A binder for this site on a glutaredoxin family protein from Caldilineaceae had to cover exposed hydrophobic side chains while accommodating the hydroxyls and charges scattered among them. Burying a nonpolar surface is generally favorable, but burying a polar group costs energy unless something replaces its hydrogen bonds to water.

Target sequence: MTEPTIVIYTTTLCPDCWRVKSVLAKLGMAYGEVDILKDPEGGEEMVRRSGQRHVPTLVLPDGSVLVEPDNLTLLEAIAPLLT

Starting design, a 94-residue helical minibinder: SNEILEEIIRMIERFMEDVERHLDVKMFMIEQGNERLARIFSRLNDLAMRLASEPEELSEEELREIKEEVKRLIREIYREFEAFLPEYEKKKLN

All structures and effects described here came from computation, not from experiment. Each trial mutated the baseline, meaning the best design up to that point, and was compared with it.

Trial 1 combined the binder mutations E20D, F41S, N45A and A48G, and the prediction was a large regression from the baseline. No reliable pose emerged. Binder Glu20 had hydrogen-bonded to target Thr12 and formed a salt bridge with target Lys38, while binder Asn45 had hydrogen-bonded to target Thr11 and lain against Leu13 and Cys14. Binder Phe41 had covered target Leu13, Pro15 and Trp18, and binder Ala48 had touched target Leu37. Every replacement was smaller, so polar and nonpolar contacts were probably lost together.

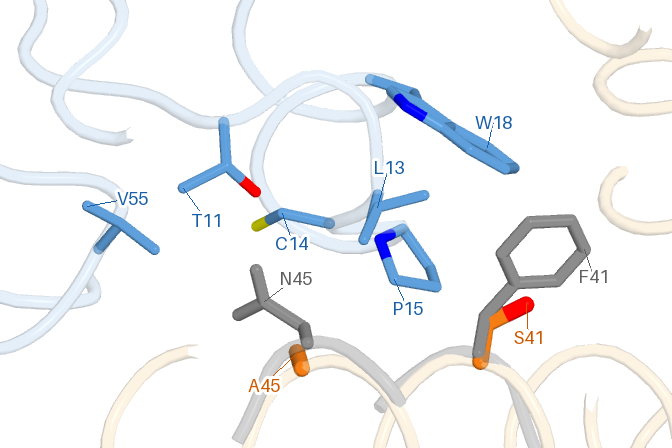
N45A and F41S, laid onto the earlier pose near target Thr11, Leu13, Pro15 and Trp18, with old side chains gray, new ones orange and target residues blue. These views use one predicted model apiece and draw its polar contacts as dashes; the text counts only contacts that most of the models share.

Trial 2 evaluated F15K with N45T, and the result was predicted to be a much looser binder, again without a dependable pose. Lysine put a charge where binder Phe15 had rested on target Leu13. Threonine kept position 45 polar, but its shorter, branched side chain may not have reproduced the asparagine's bond to target Thr11.

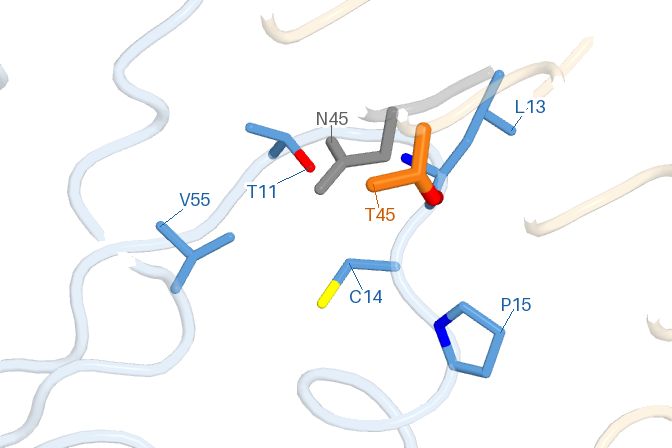
N45T beside target Thr11, Leu13 and Cys14.

In trial 3, F41Y and L44W were computed to be strongly detrimental to binding. Both original binder residues had pressed against target Leu13, and the variant could not be placed with confidence. Tryptophan may have crowded this shared pocket, although its effect could not be separated from that of the tyrosine's added hydroxyl.

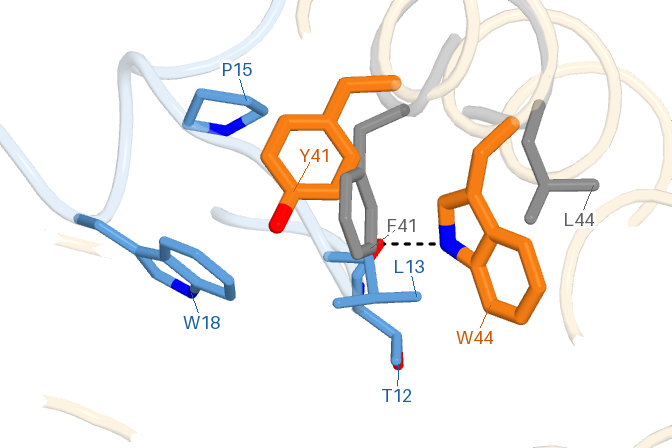
F41Y and L44W near target Leu13, Pro15 and Trp18.

When K26M, M27F, N45A and S53T were introduced in trial 4, the modelled complex was far weaker and its geometry uncertain. Binder Lys26 and Met27 had flanked target Trp18, and binder Ser53 had touched target Arg53. Alanine at 45 again removed the amide that bonded to target Thr11, a plausible cause, though the other mutations could have contributed.

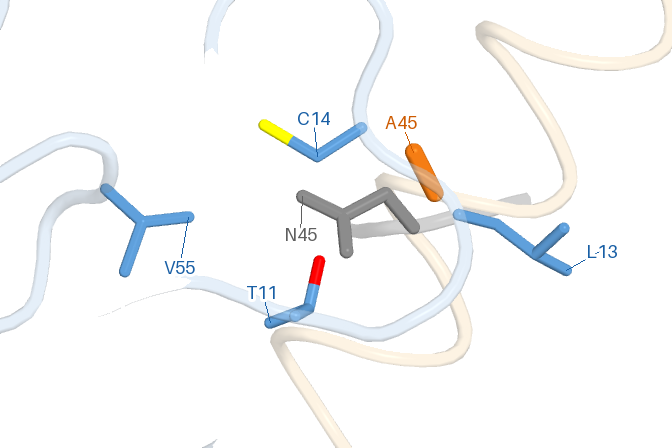
N45A beside target Thr11, Leu13 and Cys14.

My read on trial 5, M49Y with S53E, was a large predicted loss in affinity. Binder Met49 had fitted among target Thr11, Ile36 and Arg53, where a rigid ring might fit less easily than a flexible chain. Glutamate at 53 could in principle have paired with the target's arginine, but no credible pose supported that idea.

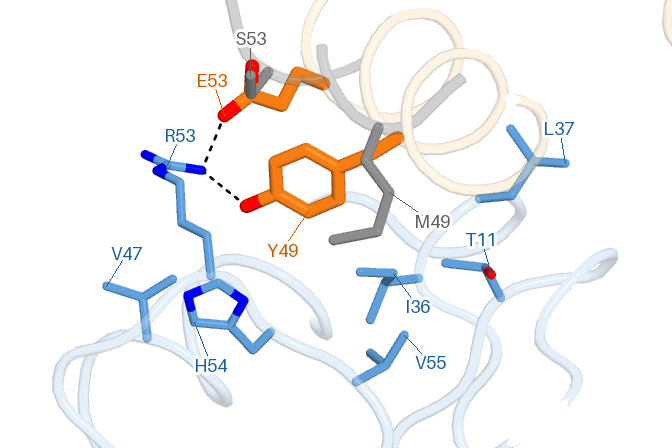
M49Y and S53E near target Thr11, Ile36 and Arg53.

Trial 6 brought I12V, L44Y, N45H and S53Q, and the computed outcome was a steep regression. Binder Ile12 had only grazed target Leu13, whereas binder Leu44 and Asn45 had sat directly against it. Two rings in that space may have been too bulky, but with the binding mode unresolved this remained an inference.

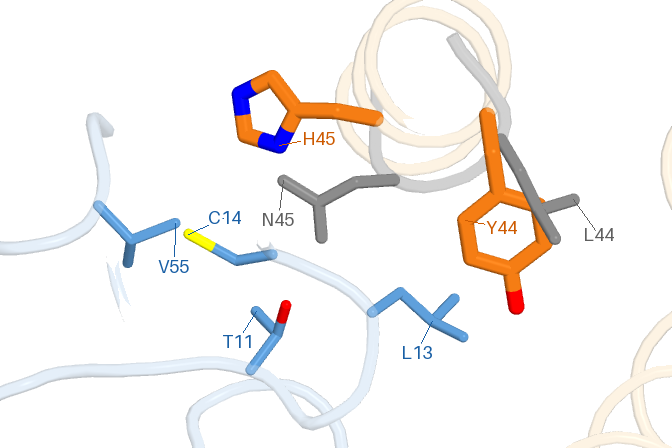
N45H and L44Y, laid onto the earlier pose near target Thr11, Leu13 and Cys14.

Trial 7 tested V19A with A48P, giving what was expected to be a far looser binder, with no settled pose. Alanine trimmed binder Val19, which had leaned on target Thr12. Proline replaced the alanine facing target Leu37 and, lacking a backbone NH, may have distorted the binder's third helix, which carried much of the interface.

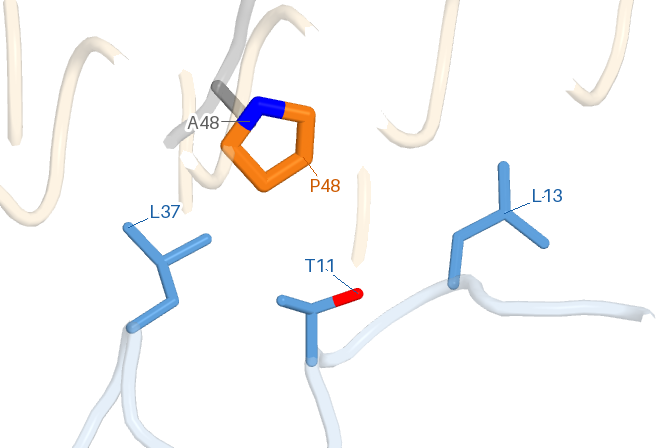
A48P near target Thr11, Leu13 and Leu37.

In trial 8, E20D, F41L, L44D and N45F were predicted to be very harmful to binding. The model again found no convincing arrangement. Aspartate at 44 placed a charge where leucine had met target Leu13, and phenylalanine at 45 could not hydrogen-bond to target Thr11. The shorter residues at 20 and 41 may also have lost their reach to target Thr12 and Trp18.

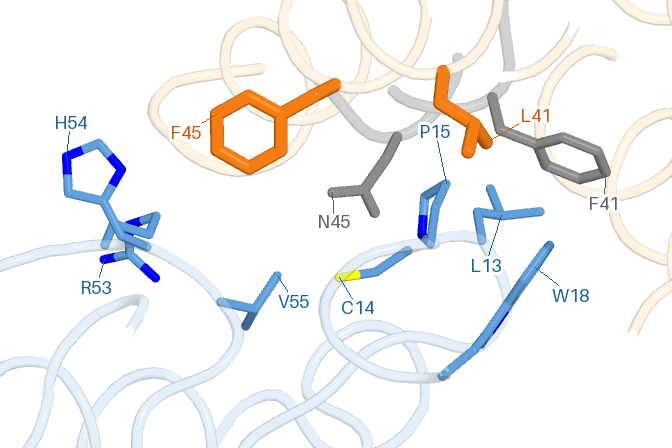
N45F and F41L, laid onto the earlier pose near target Leu13, Cys14, Pro15 and Trp18.

When K26P and A38W were introduced in trial 9, the modelled complex was tighter. Binder Ala38 had scarcely reached target Pro15, but tryptophan lay against it, a pairing that suits the flat faces of both rings. Binder Pro26 kept the lysine's contact with target Trp18, and binder Ile30 gained one with Pro15. Better coverage of these nonpolar rings was a likely explanation, though neither mutation was tested alone. Both were carried forward in the new baseline.

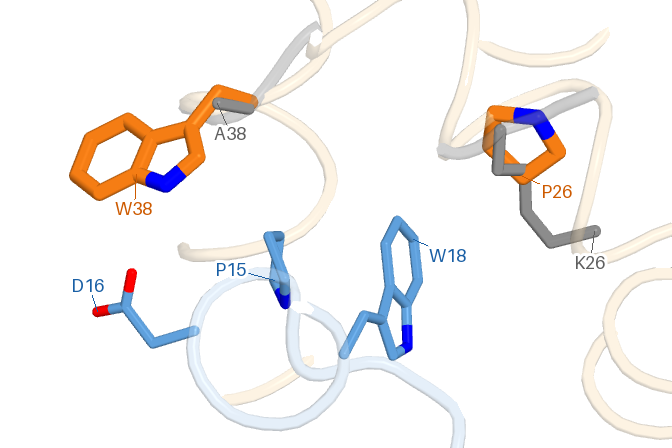
K26P and A38W beside target Pro15, Asp16 and Trp18.

For trial 10, with E20R, L23I, L44P and N45V, my read was a severe drop in predicted affinity. No trustworthy pose remained. Arginine reversed the charge facing target Lys38, although binder Glu20 had also been close to a like charge, target Asp35. Valine offered no hydrogen bond to target Thr11, and proline threatened the helix beside target Leu13. The mutation of binder Leu23, a loop residue touching target Trp18, was milder chemically.

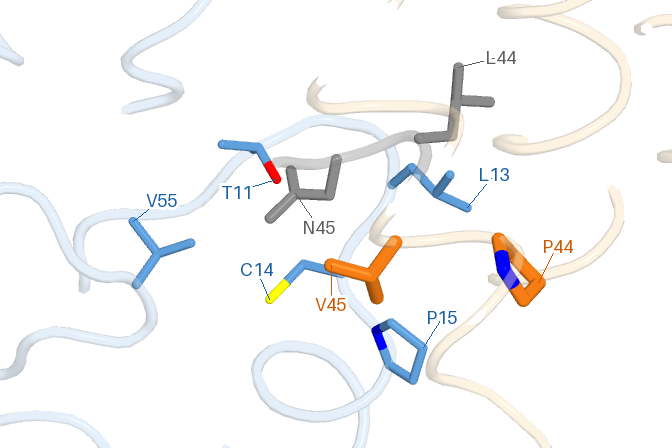
N45V and L44P near target Thr11, Leu13 and Cys14.

Trial 11 comprised E20M, L23P, F41Y and S53D, and was a predicted regression from the baseline. Binder Met20 still touched target Thr12 but lost both the hydrogen bond and the salt bridge to target Lys38. Binder Pro23 no longer held target Trp18. Binder Tyr41 kept target Pro15 and Trp18 while losing Leu13, and binder Ile30 left Pro15. Binder Asp53 did form a salt bridge with target Arg53, but this apparently could not offset the losses.

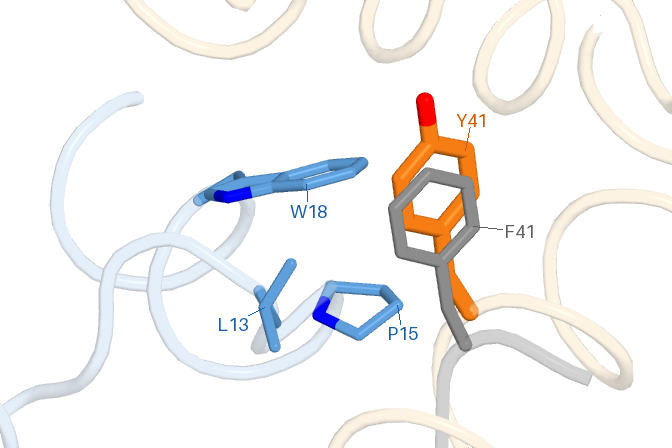
F41Y beside target Leu13, Pro15 and Trp18.

Trial 12 examined L44V with S53A, and the binder was computed to be much looser. Binder Val44 still touched target Leu13, and binder Ala53 still touched target Arg53, but the pose shifted. On the binder's first helix, Met16 lost target Leu37 and Lys38, and Val19 lost target Thr12, while Ile9 and Ile12 picked up contacts. The shorter valine may have changed how the binder sat, but the contacts alone did not explain so large a decline.

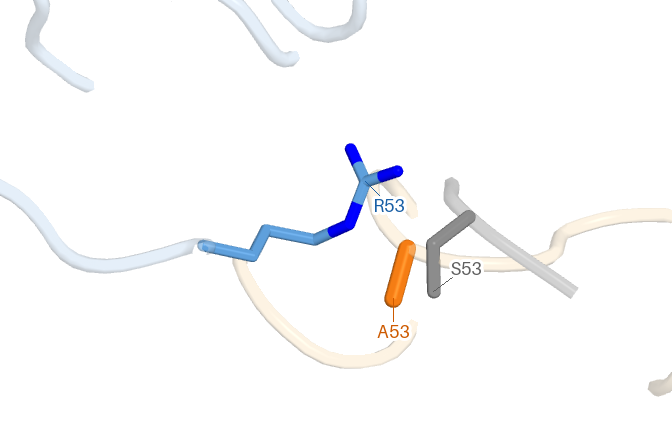
S53A beside target Arg53.

In trial 13, F28L, M29V, S53F and E89A were predicted to be beneficial for binding. Where serine had touched only target Arg53, binder Phe53 also reached target Ile36, Gly43, Met46 and Val47, a largely nonpolar patch well suited to an aromatic ring. Binder Val29 met target Trp18, which the methionine had not steadily done, and binder Val25 joined it. Positions 28 and 89 made no lasting target contact before or after.

The binder's first helix also traded partners: Ile9 gained target Leu37 and Ile12 gained target Leu13, while Phe15 lost Leu13 and Met16 lost Leu37 and Lys38. The newly covered patch was an attractive explanation for the gain, but no variant isolated it. All four mutations entered the baseline.

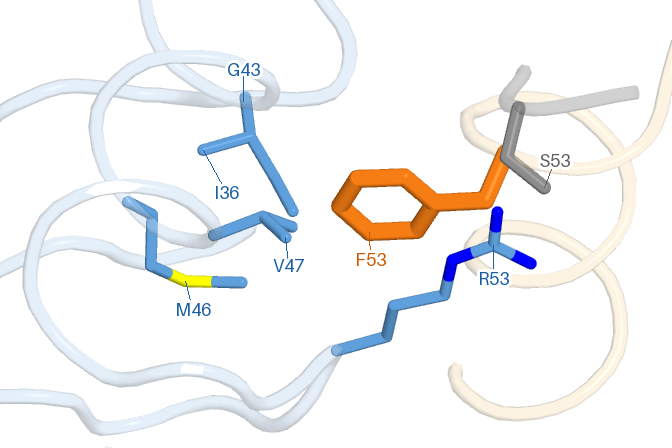
S53F among target Ile36, Gly43, Met46, Val47 and Arg53.

When N45D and M49L were introduced in trial 14, the predicted complex was weaker. Binder Asp45 kept the hydrogen bond to target Thr11 and the contacts with Leu13 and Cys14, but presumably paid a price for bringing a charge there. Binder Met49 had by then spanned target Ile36, His54 and Val55, whereas leucine reached only Ile36. Binder Glu54 gained a salt bridge with target Arg53, and binder Ile9 lost target Leu37.

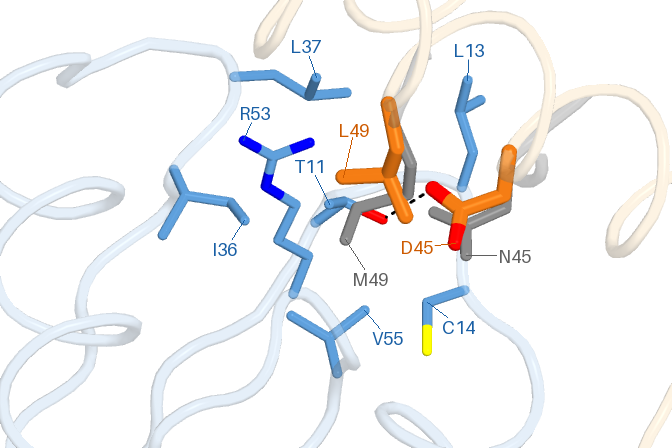
N45D and M49L near target Thr11, Cys14, Ile36 and Val55.

My read on trial 15, V25W with N45E, was a large loss in computed affinity. Despite its size, binder Trp25 lost the contact that valine had made with target Trp18. Binder Glu45 stayed against target Leu13 and Cys14 but no longer bonded to Thr11, probably leaving its charge poorly satisfied. The binder's first helix reverted toward its earlier contacts, and binder Met49 lost target His54.

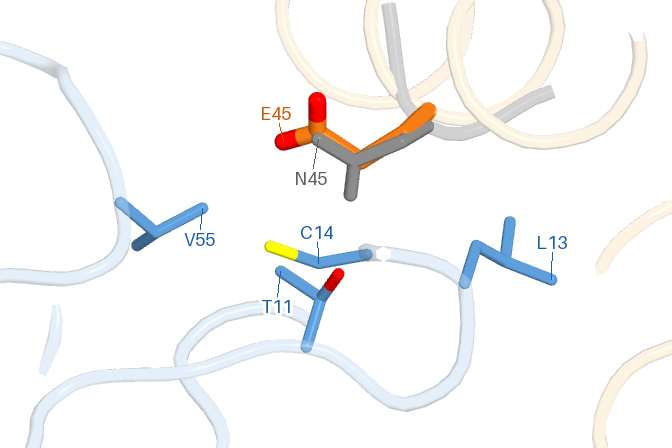
N45E beside target Thr11, Leu13 and Cys14.

Trial 16 made the mutations I30V, W38Y, M49I and A83I, with essentially no predicted change from the baseline. Binder Val30 kept target Trp18 and Arg19. Binder Tyr38 retained the tryptophan's contacts with target Pro15 and Asp16 and added a hydrogen bond to Asp16, while binder Glu54 paired with target Arg53. Against this, binder Ile49 lost target His54 and Val55, and binder Ile9, Met16 and Leu44 each lost a contact. Position 83 stayed off the interface. Gains and losses may have cancelled, and the baseline was retained.

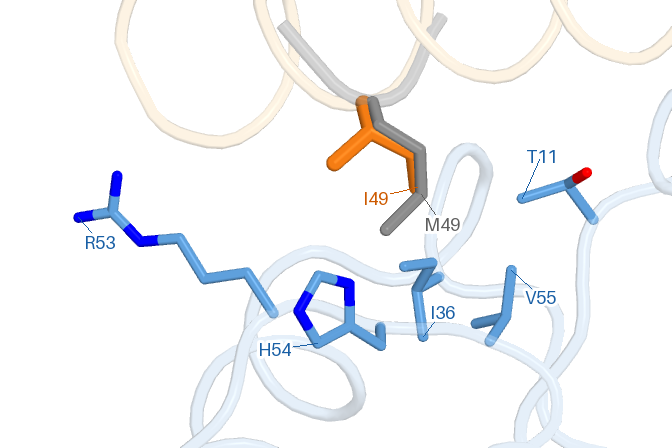
M49I near target Ile36, His54 and Val55.

The best design overall was that of trial 13, carrying K26P, F28L, M29V, A38W, S53F and E89A. It was predicted to bind far better than the starting design, with a confidently modelled interface.

Final sequence: SNEILEEIIRMIERFMEDVERHLDVPMLVIEQGNERLWRIFSRLNDLAMRLAFEPEELSEEELREIKEEVKRLIREIYREFEAFLPEYAKKKLN

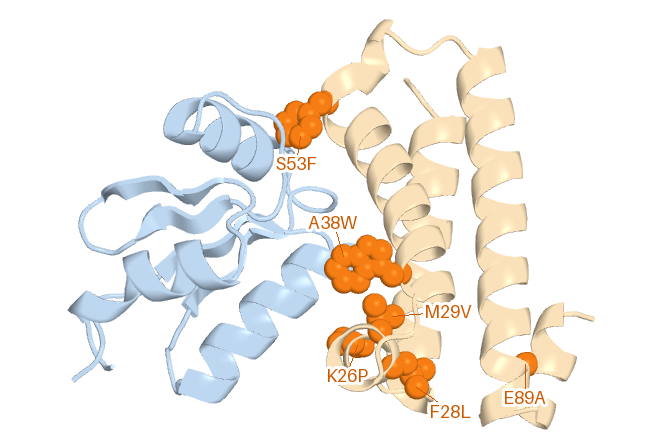
The whole final complex, with the target pale blue, the binder pale orange and side chains that differ from the start shown as orange spheres.

For this target, the predictions favored a polar anchor surrounded by closely fitted nonpolar groups. The anchor was a small, neutral amide at binder position 45, bonded to target Thr11. Every variant that replaced it fared worse, although always alongside other mutations. Binder Phe41 and Leu44 enclosed target Leu13 with help from Ile12 and Met16, and binder Glu20 supplied a hydrogen bond to target Thr12.

Around this core, the favored designs had an aromatic ring at binder position 38 against target Pro15, and compact nonpolar residues at 25, 26, 29 and 30 around target Trp18. Phenylalanine at binder position 53 covered the target's Ile36, Met46 and Val47 patch. Methionine at 49 reached further than its branched alternatives, though isoleucine was tolerated in one combination. The predictions argued against charge or extra bulk at 44 and 45, shrinking the residues around target Leu13, placing proline at 44 or 48 in the third helix, and counting on a salt bridge with target Arg53 to make up for lost packing.